# Shaping a minibinder against MyD88

The target, a domain of MyD88: MLPLAALNMRVRRRLSLFLNVRTQVAADWTALAEEMDFEYLEIRQLETQADPTGRLLDAWQGRPGASVGRLLELLTKLGRDDVLLELGPSIEEDCQKYIAAALEHHHHHH

The starting binder, 76 residues long: MTRYFTVEIGPDYRAFIRLSRRGDRLTAILLFEYRTPSGAWVLTIRIFDATGATLEELLAAVLAELEELIEAARRQ

Structure prediction before any mutation:
Amino acid sequence: MLPLAALNMRVRRRLSLFLNVRTQVAADWTALAEEMDFEYLEIRQLETQADPTGRLLDAWQGRPGASVGRLLELLTKLGRDDVLLELGPSIEEDCQKYIAAALEHHHHHH
Amino acid sequence: MTRYFTVEIGPDYRAFIRLSRRGDRLTAILLFEYRTPSGAWVLTIRIFDATGATLEELLAAVLAELEELIEAARRQ
């Protein structure tokens, strides 16, 4: 599975722009955190941060099952098609670059 | 109406499909992952908008694309 580290800062910043905004009608970072099985107190602590989406992703990447693919599944379940439409191509590009860099590093060492 | 499927075709392939309808707008999202021989995972995202189609027609299109992605992955 692709680790969240594959996502470059440009994509991560845009994820925060979409998910830090609180609305009455769209799922935000708190809904995502609930799907990731974060507990209420953990979500309350993240709320104190300037970039709660960014801190959520940082905390999640150390947990079993965290991956780019799982992130996209959760966003899809939450109905955040807008995120996939806007960021999907950039996410695919970041993942391809990550794979290419990993292959070049492997080749260089062997 | 919204429905989700995960399809695991083997240890090296995974697909997640969401189908949804809102009014007469019918959409699907296909997330396809495959594991290359080097152990790296490749992720592909496909979005379908099938306004005016039936759910069966949309599902057929999604499955046809999935078959194409699996075939392309096997050629790699």

The site is a largely helical face of the target. The binder's sheet lies across target Leu72, Glu73, Thr76 and Lys77, extending to Asp81, Leu84 and Leu85 on one side and Glu92, Ile99 and Met1 elsewhere. All structures and outcomes here come from computation, not experiment. Each mutant is made from the running best and compared with it.

## Arg18→Tyr, Leu31→Arg, Glu33→Asp and Ile47→Pro

Binder Arg18 forms a salt bridge with target Asp81. Binder Leu31, Glu33 and Ile47 rest against the target's Leu72/Glu73, Met1 and Leu84/Leu85, respectively. What is the verdict on replacing them together?

Very unfavourable: predicted binding is far weaker, with no reliable placement. Losing the bridge, burying a charge or putting proline in a strand could each be responsible.

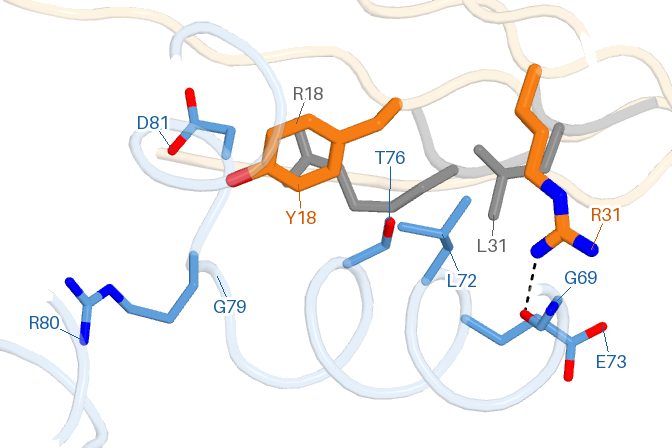
Binder Leu31→Arg and Arg18→Tyr near target Leu72, Glu73, Thr76 and Asp81, with old side chains gray, new ones orange and target residues blue. Throughout, dashed lines are the polar contacts of just the one model drawn; the text goes by what most predictions agree on, which may be fewer bonds.

## Ile47→Gly

Binder Ile47, on strand 4, covers target Leu84 and Leu85. What happens to affinity when glycine replaces it?

Predicted affinity falls, and the binder's position becomes uncertain. Glycine probably leaves the leucines uncovered and loosens the strand.

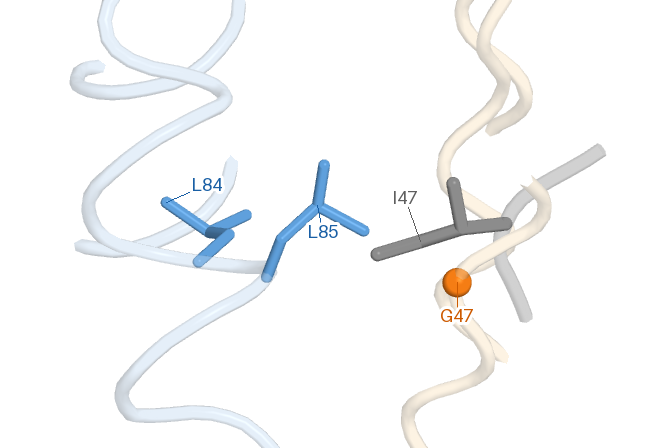
Binder Ile47→Gly beside target Leu84 and Leu85.

## Leu31→Met

Binder Leu31, on strand 3, lies against target Leu72 and Glu73. How would methionine change engagement?

It greatly weakens modelled engagement, leaving no dependable pose. Methionine is also hydrophobic, so leucine's compact, branched shape seems to matter.

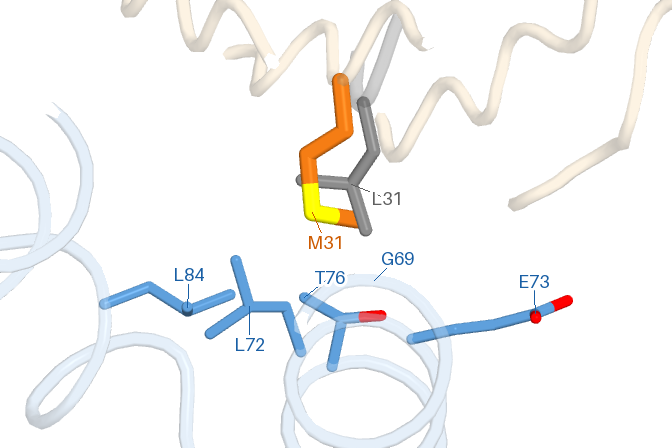
Binder Leu31→Met near target Leu72, Glu73 and Thr76.

## Arg18→Lys and Ser38→Glu

Binder Arg18, on strand 2, meets target Thr76 and Asp81, while the binder's loop residue Ser38 grazes target Leu103. What is the verdict on this pair?

Favourable: predicted binding improves, and this becomes the running best. Lys18 keeps the salt bridge and adds a hydrogen bond to the backbone of target Thr76, while the longer Glu38 settles against target Leu103. Either could explain the gain.

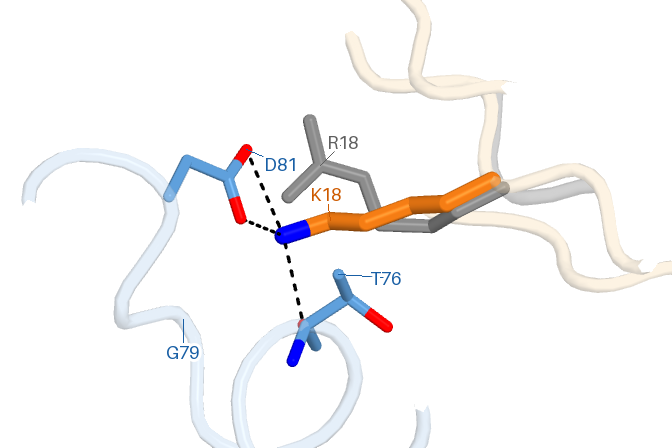
Binder Arg18→Lys near target Thr76, Gly79 and Asp81.

## Thr44→Arg

Binder Thr44, on strand 4, only brushes target Glu92. What does arginine do to affinity?

Computed affinity rises, and the mutation is kept. Arg44 merely skims target Glu92 and Gln96, and binder Tyr4 loses a hydrogen bond to the backbone of target Lys77. The contacts do not explain the gain, though attraction to the acidic surroundings might.

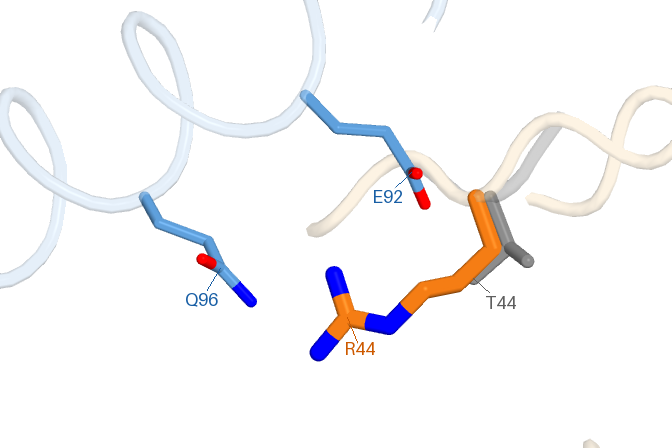
Binder Thr44→Arg beside target Glu92 and Gln96.

## Leu43→Asp

Binder Leu43, on strand 4, lightly touches a mostly nonpolar hollow that includes target Leu2, Val68, Leu72, Ile91 and Cys95. How would aspartate alter engagement?

Predicted engagement is much weaker, with no convincing pose. Even with loose packing, this hollow is probably a costly place to bury a charge.

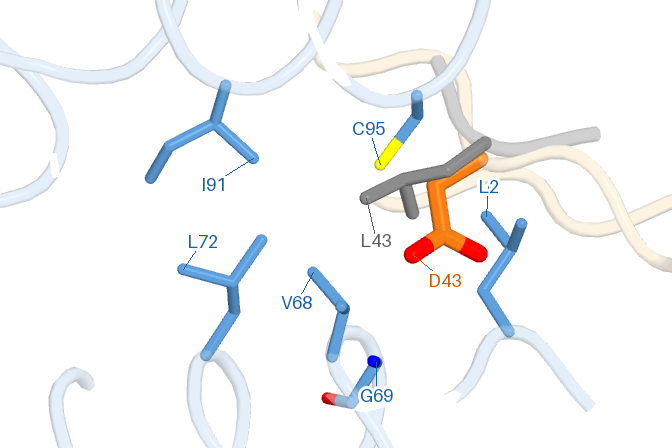
Binder Leu43→Asp, laid onto the earlier pose, near target Val68, Leu72, Ile91 and Cys95.

## Ile47→Thr

Binder Ile47 still spans target Leu84 and Leu85. What is the verdict on threonine?

Unfavourable, with weaker predicted binding. Thr47 keeps target Leu85 but loses Leu84. Threonine shares isoleucine's branching, so this result, like glycine's, suggests a need for hydrophobic bulk.

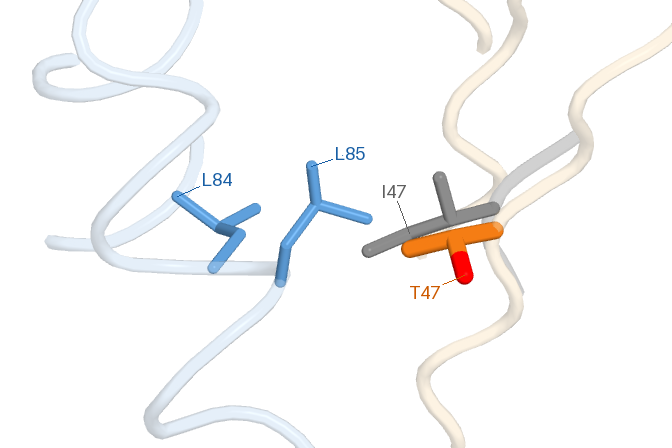
Binder Ile47→Thr beside target Leu84 and Leu85.

## Ile45→Asn and Arg46→Asp

Binder Ile45 nestles against target Leu72, Gly88 and Ile91 and makes a backbone hydrogen bond with target Glu92, which also forms a salt bridge with binder Arg46. What happens to affinity when both change?

Modelled affinity falls steeply, and no trustworthy pose emerges. Asparagine brings polarity to a greasy patch, and aspartate likely turns attraction into repulsion. Their effects cannot be separated.

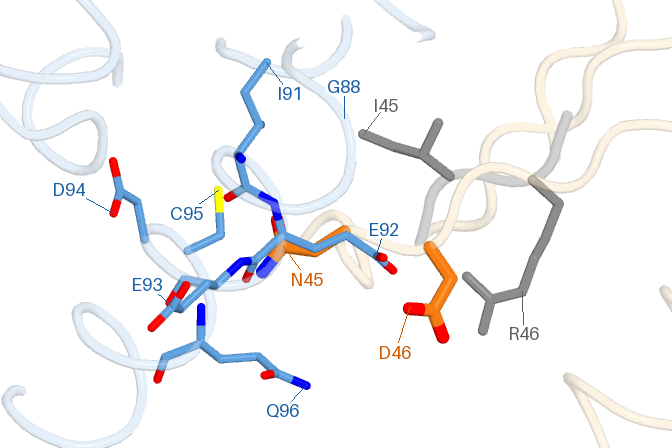
Binder Ile45→Asn and Arg46→Asp, laid onto the earlier pose, near target Gly88, Ile91 and Glu92.

## Ala40→Leu

Binder Ala40, on strand 4, scarcely reaches target Ile99. How would leucine change engagement?

It strengthens predicted engagement and joins the running best. Leu40 presses against target Ile99, Ala102 and Leu103, apparently covering hydrophobic surface beyond alanine's reach.

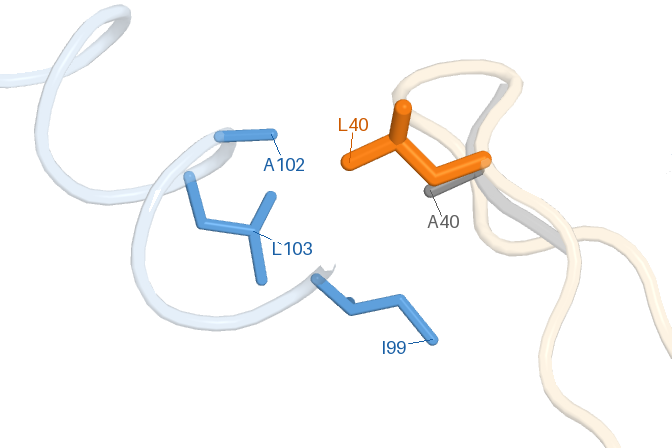
Binder Ala40→Leu near target Ile99, Ala102 and Leu103.

## Tyr4→Phe, Leu40→Phe, Ile47→Thr and Arg74→Glu

Binder Tyr4, on strand 1, leans on target Lys77. Binder Leu40 and Ile47 cover their hydrophobic patches, and Arg74, in the binder's helix, has no lasting target contact. What is the verdict on this set?

Unfavourable: predicted binding weakens. Both phenylalanines keep their predecessors' partners, and Glu74 stays clear of the target. Thr47 again loses target Leu84 and is the likeliest cause, having hurt on its own.

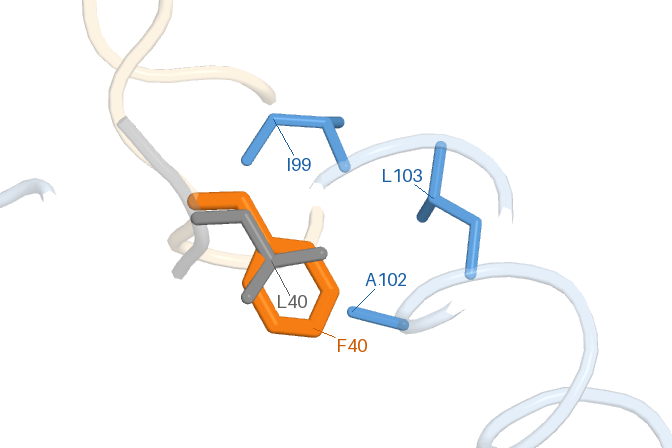
Binder Leu40→Phe near target Ile99, Ala102 and Leu103.

## Glu33→Tyr, Thr36→Val, Val42→Ser and Arg44→Thr

Binder Glu33, on strand 3, touches target Met1 but sits near the like charge of target Glu73. Binder Thr36 has no steady partner, Val42 rests on target Ile99, and Arg44 skims target Glu92 and Gln96. What happens to affinity with these mutations?

Predicted affinity rises, and all are carried forward, including the return to Thr44. Tyr33 lies against target Met1 and Gly69, hydrogen-bonding to the Gly69 backbone and to Glu73. Val36 takes up target Ile99 as Ser42 nearly lets go, and binder Pro37 gains target Leu103, though binder Ile29 and Leu40 lose some packing. Trading repulsion for hydrogen bonds plausibly helps, but no mutation is isolated.

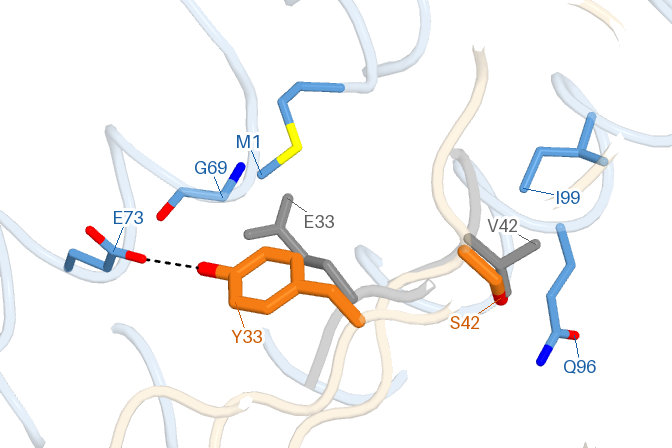
Binder Glu33→Tyr and Val42→Ser near target Met1, Gly69, Glu73 and Ile99.

## Phe16→Leu and Leu43→Val

Binder Phe16, on strand 2, spreads over target Glu73, Thr76 and Lys77, while binder Leu43 sits loosely in its hollow. How would these smaller side chains change engagement?

They sharply weaken computed engagement. Leu16 meets target Asp81 instead, Val43 rests on target Leu72, and binder Glu38 and Leu40 lose target Leu103 and Ile99, respectively. The binder seems to shift, through either mutation or both.

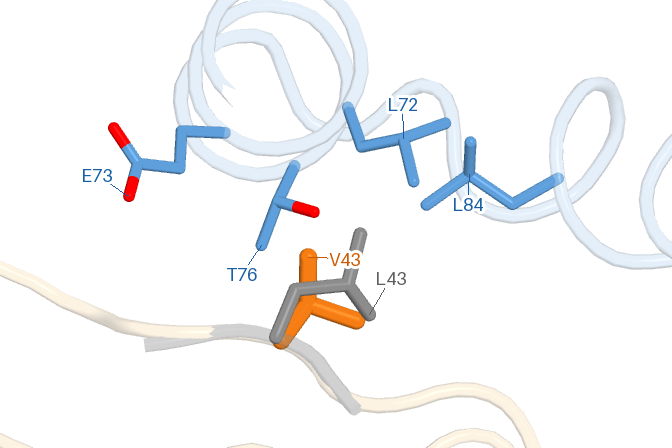
Binder Leu43→Val near target Leu72, Glu73, Thr76 and Leu84, with the old binder laid onto the new pose.

## Tyr4→Phe, Ile9→Leu and Arg21→Lys

Binder Tyr4 leans on target Lys77, whereas binder Ile9 and Arg21 have no regular partners. What is the verdict on these conservative swaps?

Neutral: predicted binding is about the same, and the running best stands. Phe4 keeps target Lys77, suggesting that the hydroxyl is dispensable. Binder Ile29 regains target Leu84, while binder Lys18 loses a hydrogen bond to target Thr76.

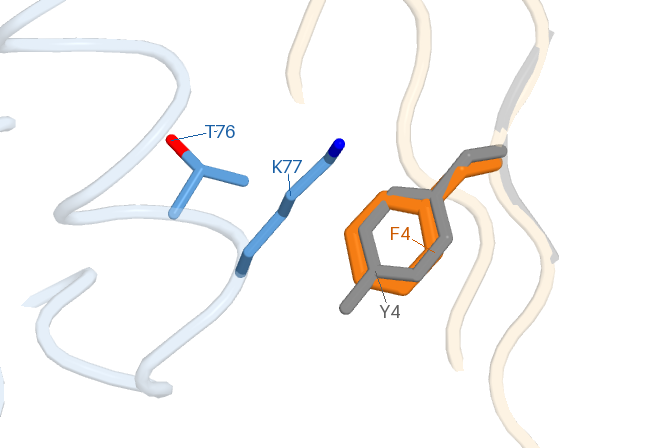
Binder Tyr4→Phe beside target Thr76 and Lys77.

## Ile29→Arg and Leu43→Tyr

Binder Ile29, on strand 3, touches target Asp81, and binder Leu43 faces the hollow by target Val68 and Leu72. What happens to affinity when both grow?

Predicted affinity drops heavily, and the binder cannot be placed reliably. Although arginine might pair with the aspartate, either large side chain could crowd the interface.

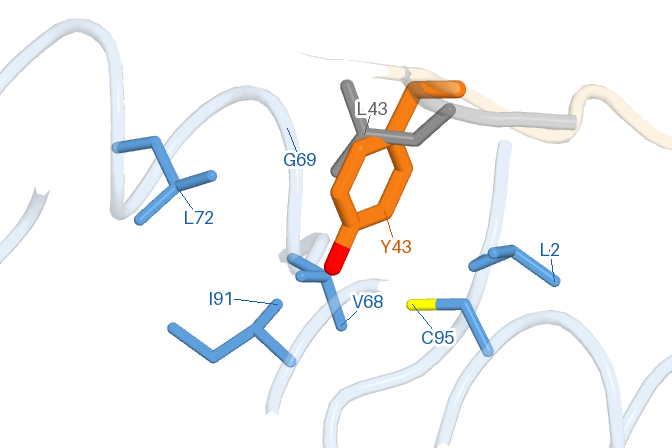
Binder Leu43→Tyr, laid onto the earlier pose, near target Val68, Gly69, Leu72 and Cys95.

## Phe16→Asp, Glu38→Gln and Thr44→Ile

Binder Phe16 covers target Glu73, Thr76 and Lys77. Binder Glu38 lies against target Leu103 and hydrogen-bonds to target His106, and binder Thr44 brushes target Glu92. How would these mutations affect engagement?

Modelled engagement is far weaker. Asp16 gives up the ring's packing and puts a negative charge beside target Glu73, probably the main harm. Gln38 also loses the hydrogen bond, while Ile44 stays peripheral.

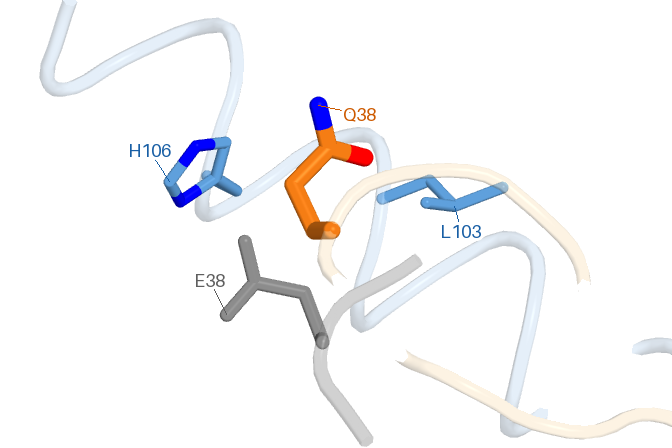
Binder Glu38→Gln beside target Leu103 and His106.

## Tyr4→Phe, Leu26→Ala and Tyr34→Ser

Binder Tyr4 rests on target Lys77, while binder Leu26 and Tyr34, on strand 3, make no sustained target contact. What is the verdict on this combination?

Favourable: predicted binding improves, giving a new running best. Phe4 now reaches target Thr76 too, as does binder Ile29, though binder Lys18 loses a hydrogen bond to it. Phe4 appeared in a neutral mutant earlier, so the other mutations may contribute indirectly by adjusting the sheet.

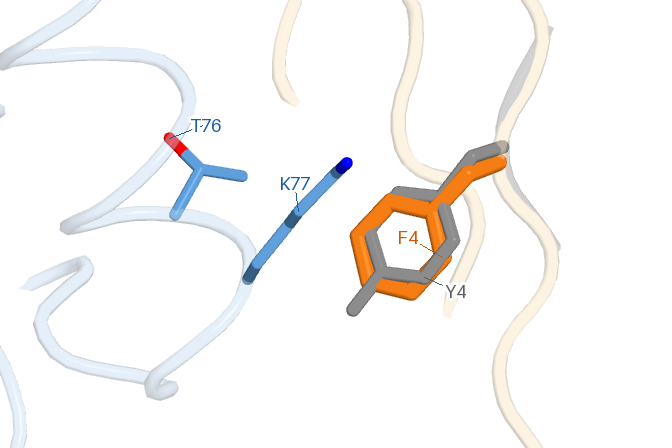
Binder Tyr4→Phe next to target Thr76 and Lys77.

## Arg21→Lys, Leu63→Phe and Glu68→Arg

Binder Arg21, on strand 2, and Leu63 and Glu68, in the helix, lack steady target contacts. What happens to affinity when they change?

Predicted affinity holds roughly steady, so the mutations are not kept. The replacements stay off the interface too, which probably explains why.

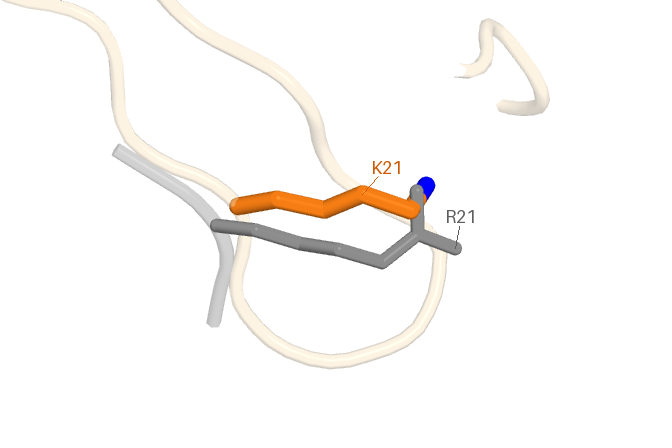
Binder Arg21→Lys, with no target residue close enough to draw.

## What MyD88 wants from a binder

The best design carries Tyr4→Phe, Arg18→Lys, Leu26→Ala, Glu33→Tyr, Tyr34→Ser, Thr36→Val, Ser38→Glu, Ala40→Leu and Val42→Ser. It is predicted to bind far better than the start, with a confidently modelled interface.

Its sequence: MTRFFTVEIGPDYRAFIKLSRRGDRATAILLFYSRVPEGLWSLTIRIFDATGATLEELLAAVLAELEELIEAARRQ

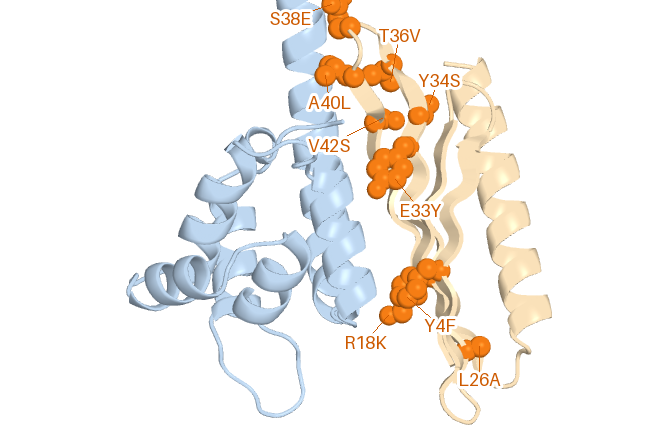
The final complex, with the target pale blue, the binder pale orange and side chains that differ from the start as orange spheres.

The predictions favour a well-fitted hydrophobic centre: binder Leu31 against target Leu72 and Glu73, Leu43 in the neighbouring hollow, and Ile47 across target Leu84 and Leu85. Leucine at binder position 40 suits the patch around target Ile99.

Mutants with several changes lend more tentative support to binder Ile29 and Ile45, aromatic rings at binder positions 4 and 16 over target Thr76 and Lys77, and binder Val36 on target Ile99. The favoured polar pairings are binder Lys18 with target Asp81, Arg46 with target Glu92, Tyr33 with target Gly69 and Glu73, and Glu38 with target His106.

The predictions argue against burying charge at binder position 43, shrinking position 47, placing acids beside target Glu73 or Glu92, and assuming that any hydrophobic residue can replace binder Leu31.